# A nanobody against a Streptomyces DUF317 domain-containing protein

Target, a DUF317 domain-containing protein from Streptomyces: MSTMTAQMSSDGGPWRLYVVLYGETEWPTFRWELPGPVPTGAERRAVLDLLGYEVAPGAAWSWSEDSRDPDDDATATILIAAVGVRPISEGR

Starting nanobody, numbered sequentially along the chain: QVQLQESGGGLVQAGESLRLSCAASGGTFSLVLMGWFRQAPGKEREFVASIYVGAGKTYAMDFVKGRFTISRDNSKNTLYLQMNSLKPEDTAVYYCAATHTVSLYYDEDEYQYWGQGTQVTVSS

Backbone model:
Amino acid sequence: MSTMTAQMSSDGGPWRLYVVLYGETEWPTFRWELPGPVPTGAERRAVLDLLGYEVAPGAAWSWSEDSRDPDDDATATILIAAVGVRPISEGR
Amino acid sequence: QVQLQESGGGLVQAGESLRLSCAASGGTFSLVLMGWFRQAPGKEREFVASIYVGAGKTYAMDFVKGRFTISRDNSKNTLYLQMNSLKPEDTAVYYCAATHTVSLYYDEDEYQYWGQGTQVTVSS
Repeated sequence: MSTMTAQMSSDGGPWRLYVVLYGETEWPTFRWELPGPVPTGAERRAVLDLLGYEVAPGAAWSWSEDSRDPDDDATATILIAAVGVRPISEGR
Repeated sequence: QVQLQESGGGLVQAGESLRLSCAASGGTFSLVLMGWFRQAPGKEREFVASIYVGAGKTYAMDFVKGRFTISRDNSKNTLYLQMNSLKPEDTAVYYCAATHTVSLYYDEDEYQYWGQGTQVTVSS
């Protein structure tokens, strides 16, 4: 079973966590209600579980940043975390 | 474009059971949450129950807890609501709803797709 990617991102507002589906325009997504601190590892795992995914064996979260407008570094910073995931149904 | 179609409504006597179905089609593979809402005459639409498509975790309001069971058949993309011990106050139009993105599972504004509704009438 191939490993997929989940991302978690914020531009200063509420965090969103989603699973990237190649070829699709809609991705399974959870949105935190309010802006807040970086969700904990346990919170991220709980959300992935609700979406039907788990962190792949040996995978770790990696962080990057960008600007909302990639050509203008005065625009809001976007924080992005990514991790390898797999469907839970595969693990039954 | 997800499309939802409810069925299974009707007229029943108090104490009887009824099973509602909701068939989902069109782009359903990225759905996160499906649920049932109901609207009685002259009242606001209210949350009944929901299920996370991937995890299978369910939530139901206290007023139906123990009587109504939400479930889903992944192979048919069909959502069910099993309603037992029906009471006249359960009389309402029942709506199926679904979404790709969720924050609050009980909030109707979170749901992107809606069926047309199916009438359930419970007589005493």

No experiment stands behind these structures or binding outcomes; all are predictions.

## CDR3 and the target's strand

Step 1 made the replacements S103A+E110D, and against the starting design this variant lost heavily on predicted affinity. In CDR3, S103 had hydrogen-bonded to the backbone of target R31 and E33, while E110 formed a salt bridge with R31. Alanine lacks the hydroxyl and aspartate has a shorter reach, so either could have loosened this grip. The variant had no reliable pose, and the starting design remained the current lead.

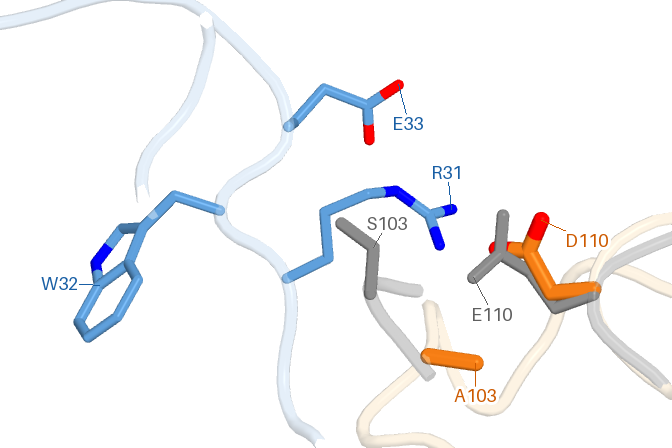
S103A+E110D overlaid on the earlier pose near target R31, W32 and E33, with old side chains gray, new ones orange and target residues blue. Each close-up shows one of several predicted models, with close polar atoms joined by dashes; the description keeps to bonds found in a majority of the models.

Under G54V+S103A, in step 2, the computed affinity moved sharply downward. Binder G54, in CDR2, had only grazed target L50, L51 and G52, where a branched valine might not fit. The S103 hydroxyl was also gone again, and with no dependable pose the two effects could not be separated.

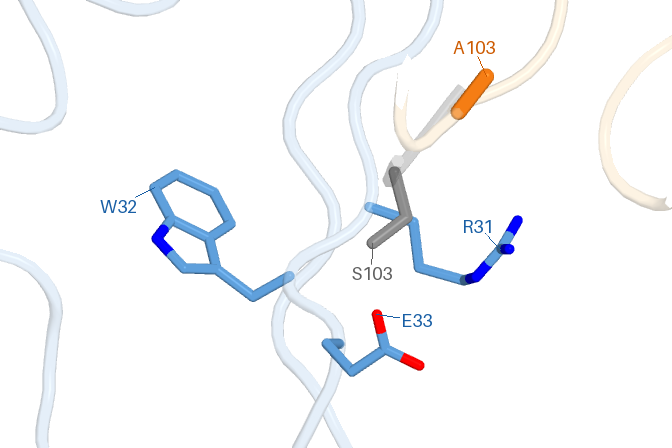
S103A overlaid on the earlier pose beside target R31, W32 and E33.

With Y52L+S103L engineered in at step 3, the target was predicted to find the binder a much looser partner. Binder Y52 had rested against L50 on the target's helix. Leucine kept that position hydrophobic but lacked the ring, and at binder 103 it offered no side-chain hydrogen bond. The complex could not be modelled with confidence.

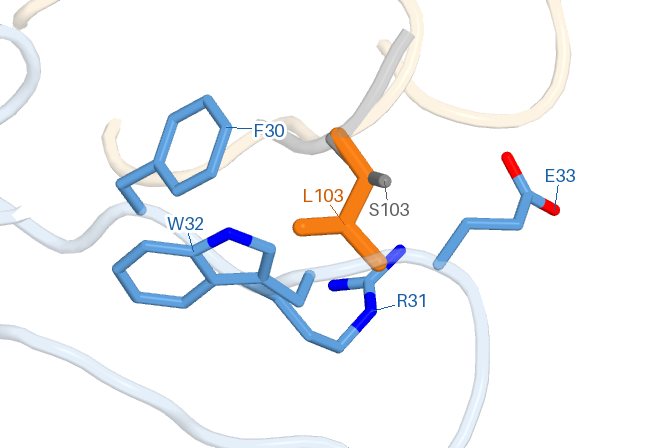
S103L overlaid on the earlier pose near target F30 to E33.

## CDR2 on the helix, with CDR3 alongside

In step 4, A55P+L104M lost to the current lead by a wide margin in predicted affinity. Binder A55 had touched target L50, and binder L104 had lain against target E33. Proline restricts the backbone and may have distorted CDR2, while methionine is more flexible than leucine. No trustworthy pose emerged to test either idea.

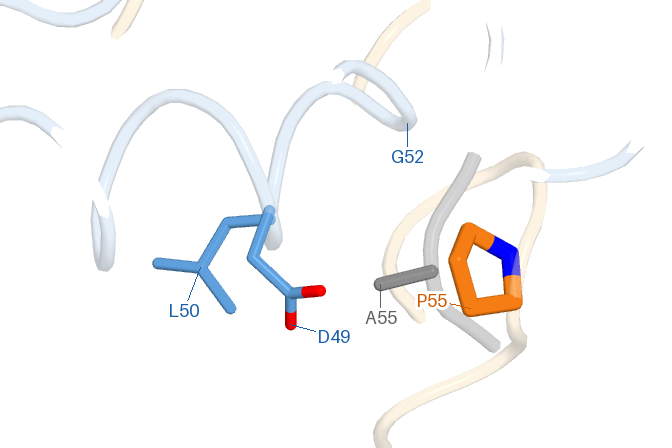
A55P overlaid on the earlier pose near target D49, L50 and G52.

Under Y52E+S103K, in step 5, the modelled affinity fell steeply. These replacements put a negative charge where the binder had covered hydrophobic target L50, and a long lysine where it had met target R31. Poor packing and like-charge repulsion were both plausible, though the pose was too uncertain to show them.

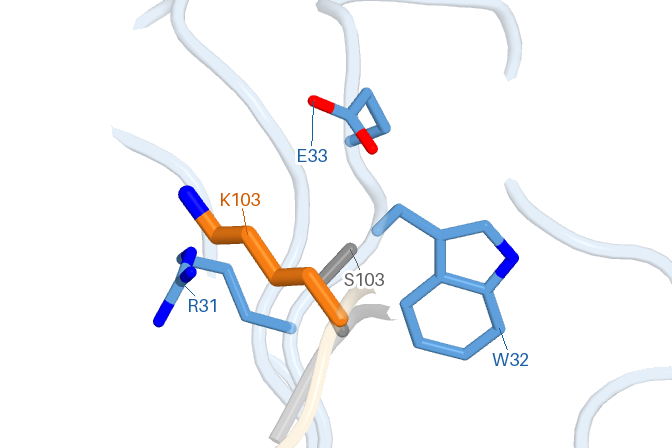
S103K overlaid on the earlier pose beside target R31, W32 and E33.

Step 6 introduced Y52T+S103L, and the target was expected to find this a far looser partner. Threonine offered target L50 much less surface than tyrosine had, and leucine again removed the serine hydroxyl from CDR3. No convincing pose was found.

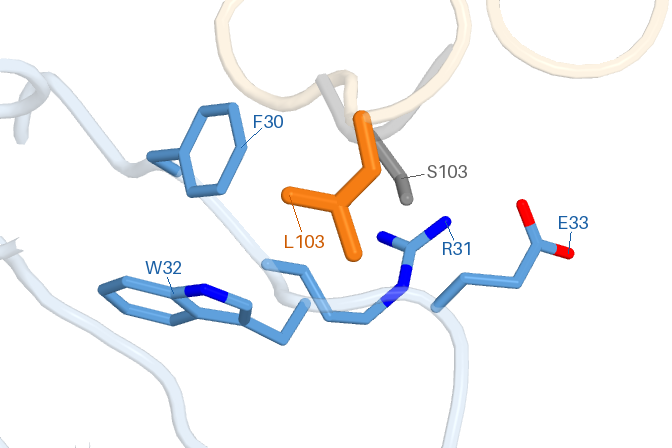
S103L overlaid on the earlier pose, with target F30, R31, W32 and E33.

In step 7, Y52F+K57R lost to the current lead on predicted affinity. Binder F52 still lay against target L50, but R57 only brushed that leucine, where K57 had packed against it. The loss was smaller than with the nonaromatic replacements at binder 52, although those had all accompanied a change to S103. Either the weaker contact at 57 or the missing tyrosine hydroxyl could have been responsible.

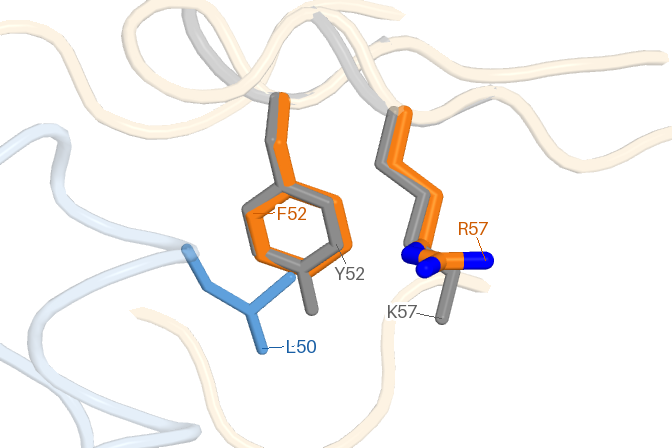
Y52F+K57R beside target L50.

Under L104E+E110Y, in step 8, the computed affinity dropped a long way. The first replacement brought an acid to the position beside acidic target E33, and the second removed the charge that had paired with target R31. Both looked electrostatically unfavorable, and no reliable pose resulted. The starting design stayed the current lead.

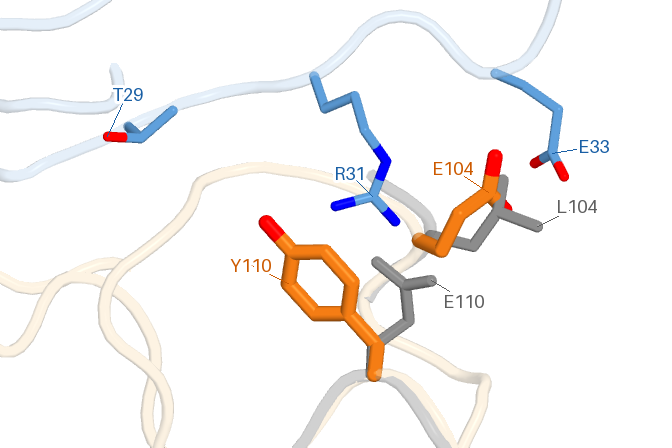
L104E+E110Y overlaid on the earlier pose near target T29, R31 and E33.

## CDR1 and the target's arginines

With S30T+T101E built in at step 9, the target was predicted to find the binder a tighter partner. In CDR3, T101 had simply touched target T29, whereas E101 kept that contact and added salt bridges to target R16 and R31. In CDR1, T30 preserved the serine's hydrogen bond to the target's E26 backbone and its contact with P28, and packed against E24 and E26 in place of W27. Binder F29 lost its contact with target E24. The salt bridges were an attractive explanation, but neither replacement was tried alone. Both were carried forward in the new current lead.

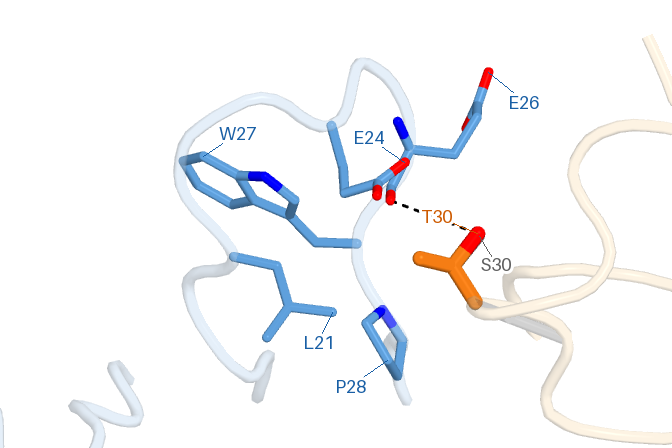
S30T among target L21, E24, E26, W27 and P28.

## The loops around L50, E24 and E33

In step 10, G54L+L104I lost badly to the current lead on predicted affinity. Leucine added bulk where the binder's glycine had skimmed target L50 to G52, and isoleucine moved a branch closer to the backbone beside target E33. Crowding was a possible cause, but there was no dependable pose to inspect.

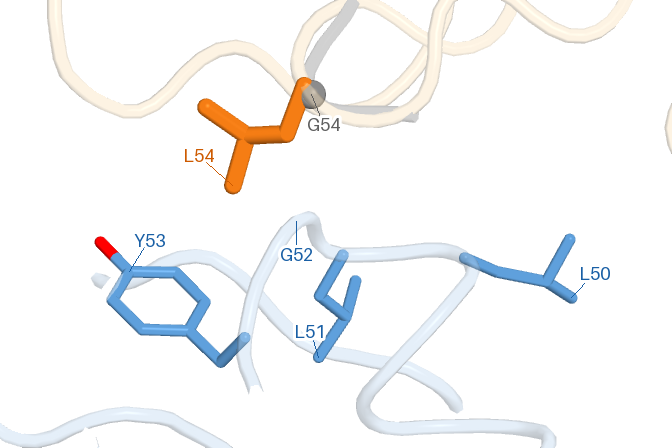
G54L overlaid on the earlier pose near target L50 to Y53.

Under A55L+K57F, in step 11, the modelled affinity moved far downward. Both binder positions had contacted target L50, so larger hydrophobic groups might have seemed suitable. Yet the variant could not be placed with confidence, perhaps because there was too little room or because the lysine's charge mattered.

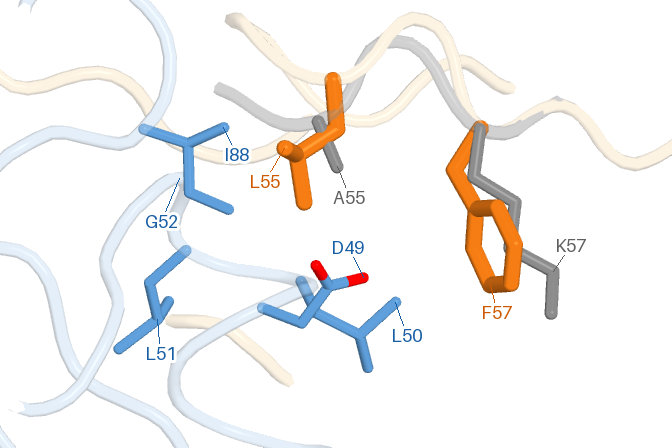
A55L+K57F overlaid on the earlier pose near target D49 to G52 and I88.

Step 12 engineered in F29S+A55S, and the target was expected to find this binder a much tighter partner. Binder F29, which by then leaned on target L21, gave way to a serine that hydrogen-bonded to target E24. Binder S55 retained the alanine's contact with target L50 and added a hydrogen bond to its backbone. Elsewhere, binder E101 gained packing against target R16, and binder T30 lost contact with target P28. Small hydroxyl groups appeared to suit these sites, though their separate shares were unknown. This variant became the current lead.

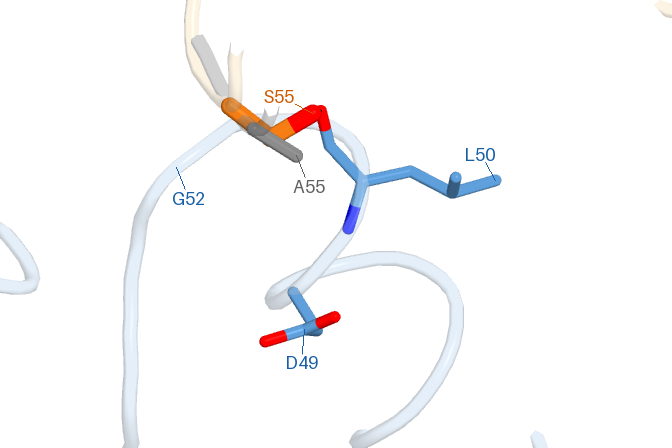
A55S beside target D49, L50 and G52.

## The R16 and R31 patch

In step 13, S103Q+E110D fell well behind the current lead on predicted affinity. Binder D110 still formed the salt bridge with target R31. Binder Q103 packed against target R31, W32 and E33 but lacked the serine's hydrogen bonds to the backbone. Binder L104 also lost its contact with target E33 and binder E101 its packing on target R16, while binder T30 regained target P28. The surviving salt bridge suggested that the trouble lay more at 103, without proving it.

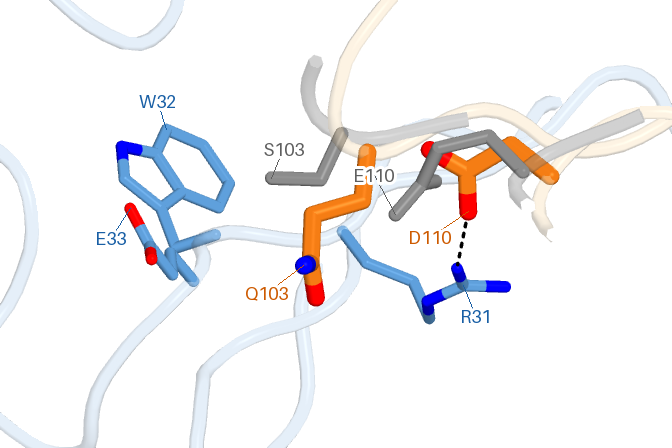
S103Q+E110D beside target R31, W32 and E33.

Under T30R+E101D, in step 14, the computed affinity declined sharply and no credible pose remained. Binder T30 had sat against target E24 and E26, where arginine offered a complementary charge but much more bulk. Aspartate kept the charge of binder E101 but may have been too short to reach both target R16 and R31.

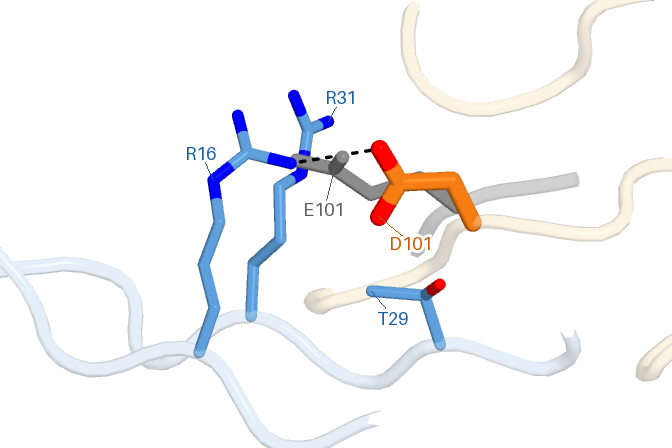
E101D near target R16, T29 and R31.

## The polar contacts of the three loops

With S29Y+T30Y in place at step 15, the target was predicted to find the binder a far looser partner. Two large rings replaced binder S29, which had hydrogen-bonded to target E24, and T30, which had packed against target E24 and E26. They may have crowded this acidic loop, although the pose was unresolved.

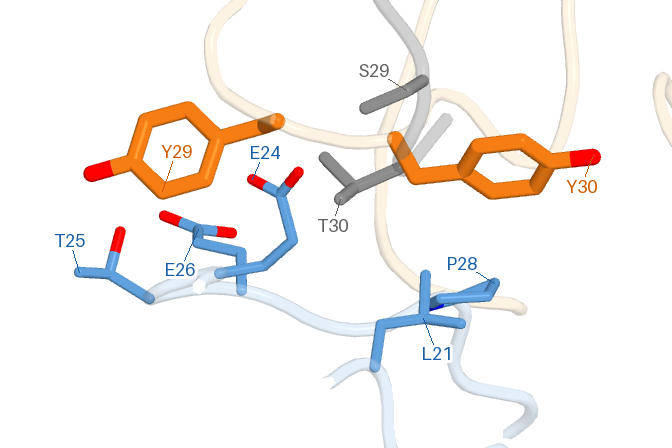
S29Y+T30Y overlaid on the earlier pose near target L21, E24, T25, E26 and P28.

In step 16, G54A+S55I lost heavily to the current lead on predicted affinity. Isoleucine could not supply the serine's hydrogen bond to the target's L50 backbone, and alanine added a methyl where the binder had skimmed target L50 to G52. No reliable pose emerged. Every replacement of binder G54 had fared poorly, hinting at a need for glycine, but each had come with another change.

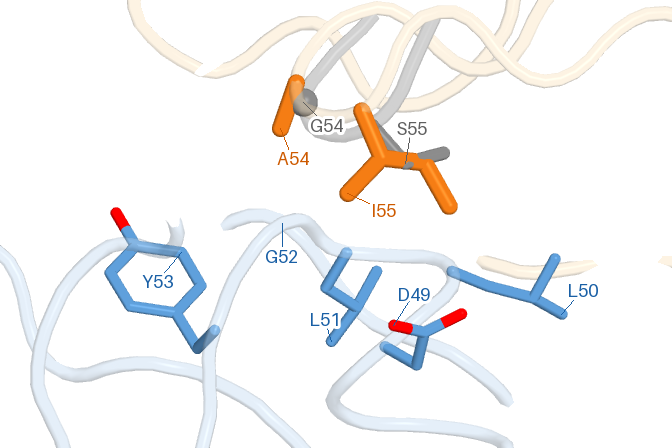
G54A+S55I overlaid on the earlier pose near target D49 to Y53.

Under K57Y+Y59N, in step 17, the modelled affinity moved steeply downward. In the current lead, binder K57 formed a salt bridge with target D49, and binder Y59 lightly touched target L50. Neither new residue held a lasting contact, the pose shifted, and binder E101 lost its packing on target R16. Removing the charge pair may have freed CDR2 from the helix.

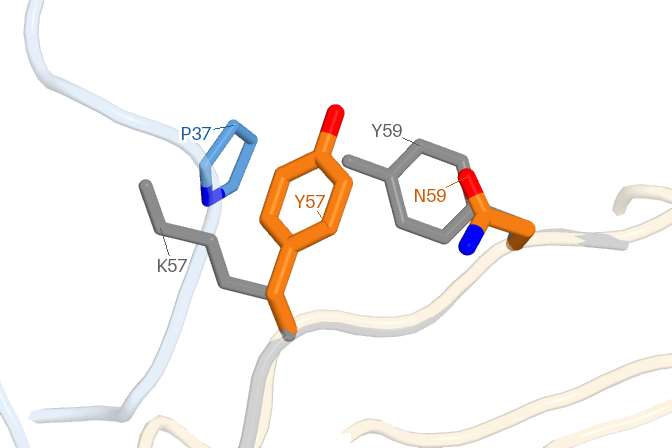
K57Y+Y59N with the old binder overlaid on the new pose, near target P37.

Given V32Q+E101N in step 18, the target was expected to find the binder a much looser partner. Binder V32 had nestled against target P28 and L51, a nonpolar site probably ill suited to glutamine. Asparagine at binder 101 could not form salt bridges with target R16 and R31. The variant had no trustworthy pose, and the current lead was kept.

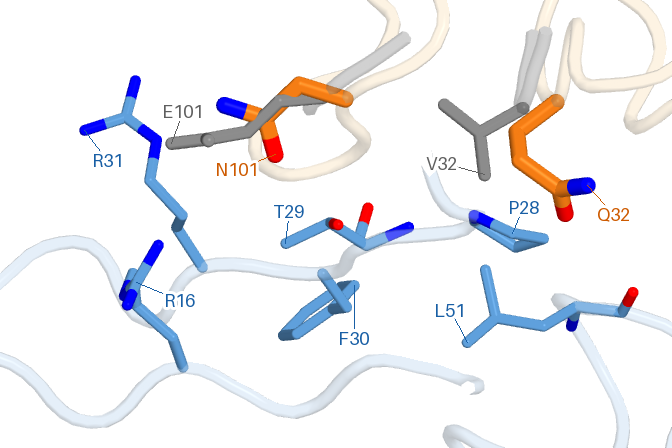
V32Q+E101N near target R16, P28 to R31 and L51.

## What the target wants from a binder

The best design came from step 12. It carried F29S+S30T+A55S+T101E, had a confidently modelled interface, and was predicted to bind far better than the starting nanobody.

Final sequence: QVQLQESGGGLVQAGESLRLSCAASGGTSTLVLMGWFRQAPGKEREFVASIYVGSGKTYAMDFVKGRFTISRDNSKNTLYLQMNSLKPEDTAVYYCAATHEVSLYYDEDEYQYWGQGTQVTVSS

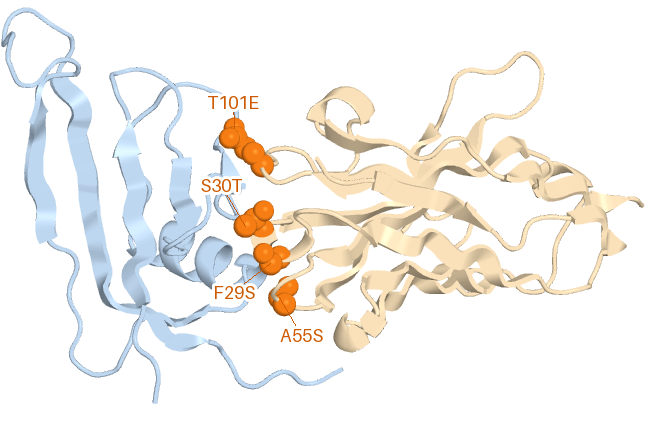
The final complex, with the target pale blue, the binder pale orange and side chains that differ from the start as orange spheres.

The predictions favored a CDR3 paired with the target's strand, through backbone hydrogen bonds from binder H100 to target T29 and from binder V102 to target T29 and R31. Around that pairing, they favored glutamate at binder 101 for target R16 and R31, an acid at 110 for R31, serine at 103 for the backbone of R31 and E33, and leucine at 104 against E33.

At the target's helix, the preferred binder had tyrosine at 52 against L50, glycine at 54, serine at 55 for the L50 backbone, and lysine at 57 for D49. In CDR1, it had small hydroxyl-bearing residues at 29 and 30 facing target E24 and E26, and valine at 32 against target P28 and L51.

The predictions argued against bulk at binder 29, 30, 54 and 55, against replacing S103 or K57, and against shortening or neutralizing E101. Because every step changed two residues, these preferences remained inferences from pairs.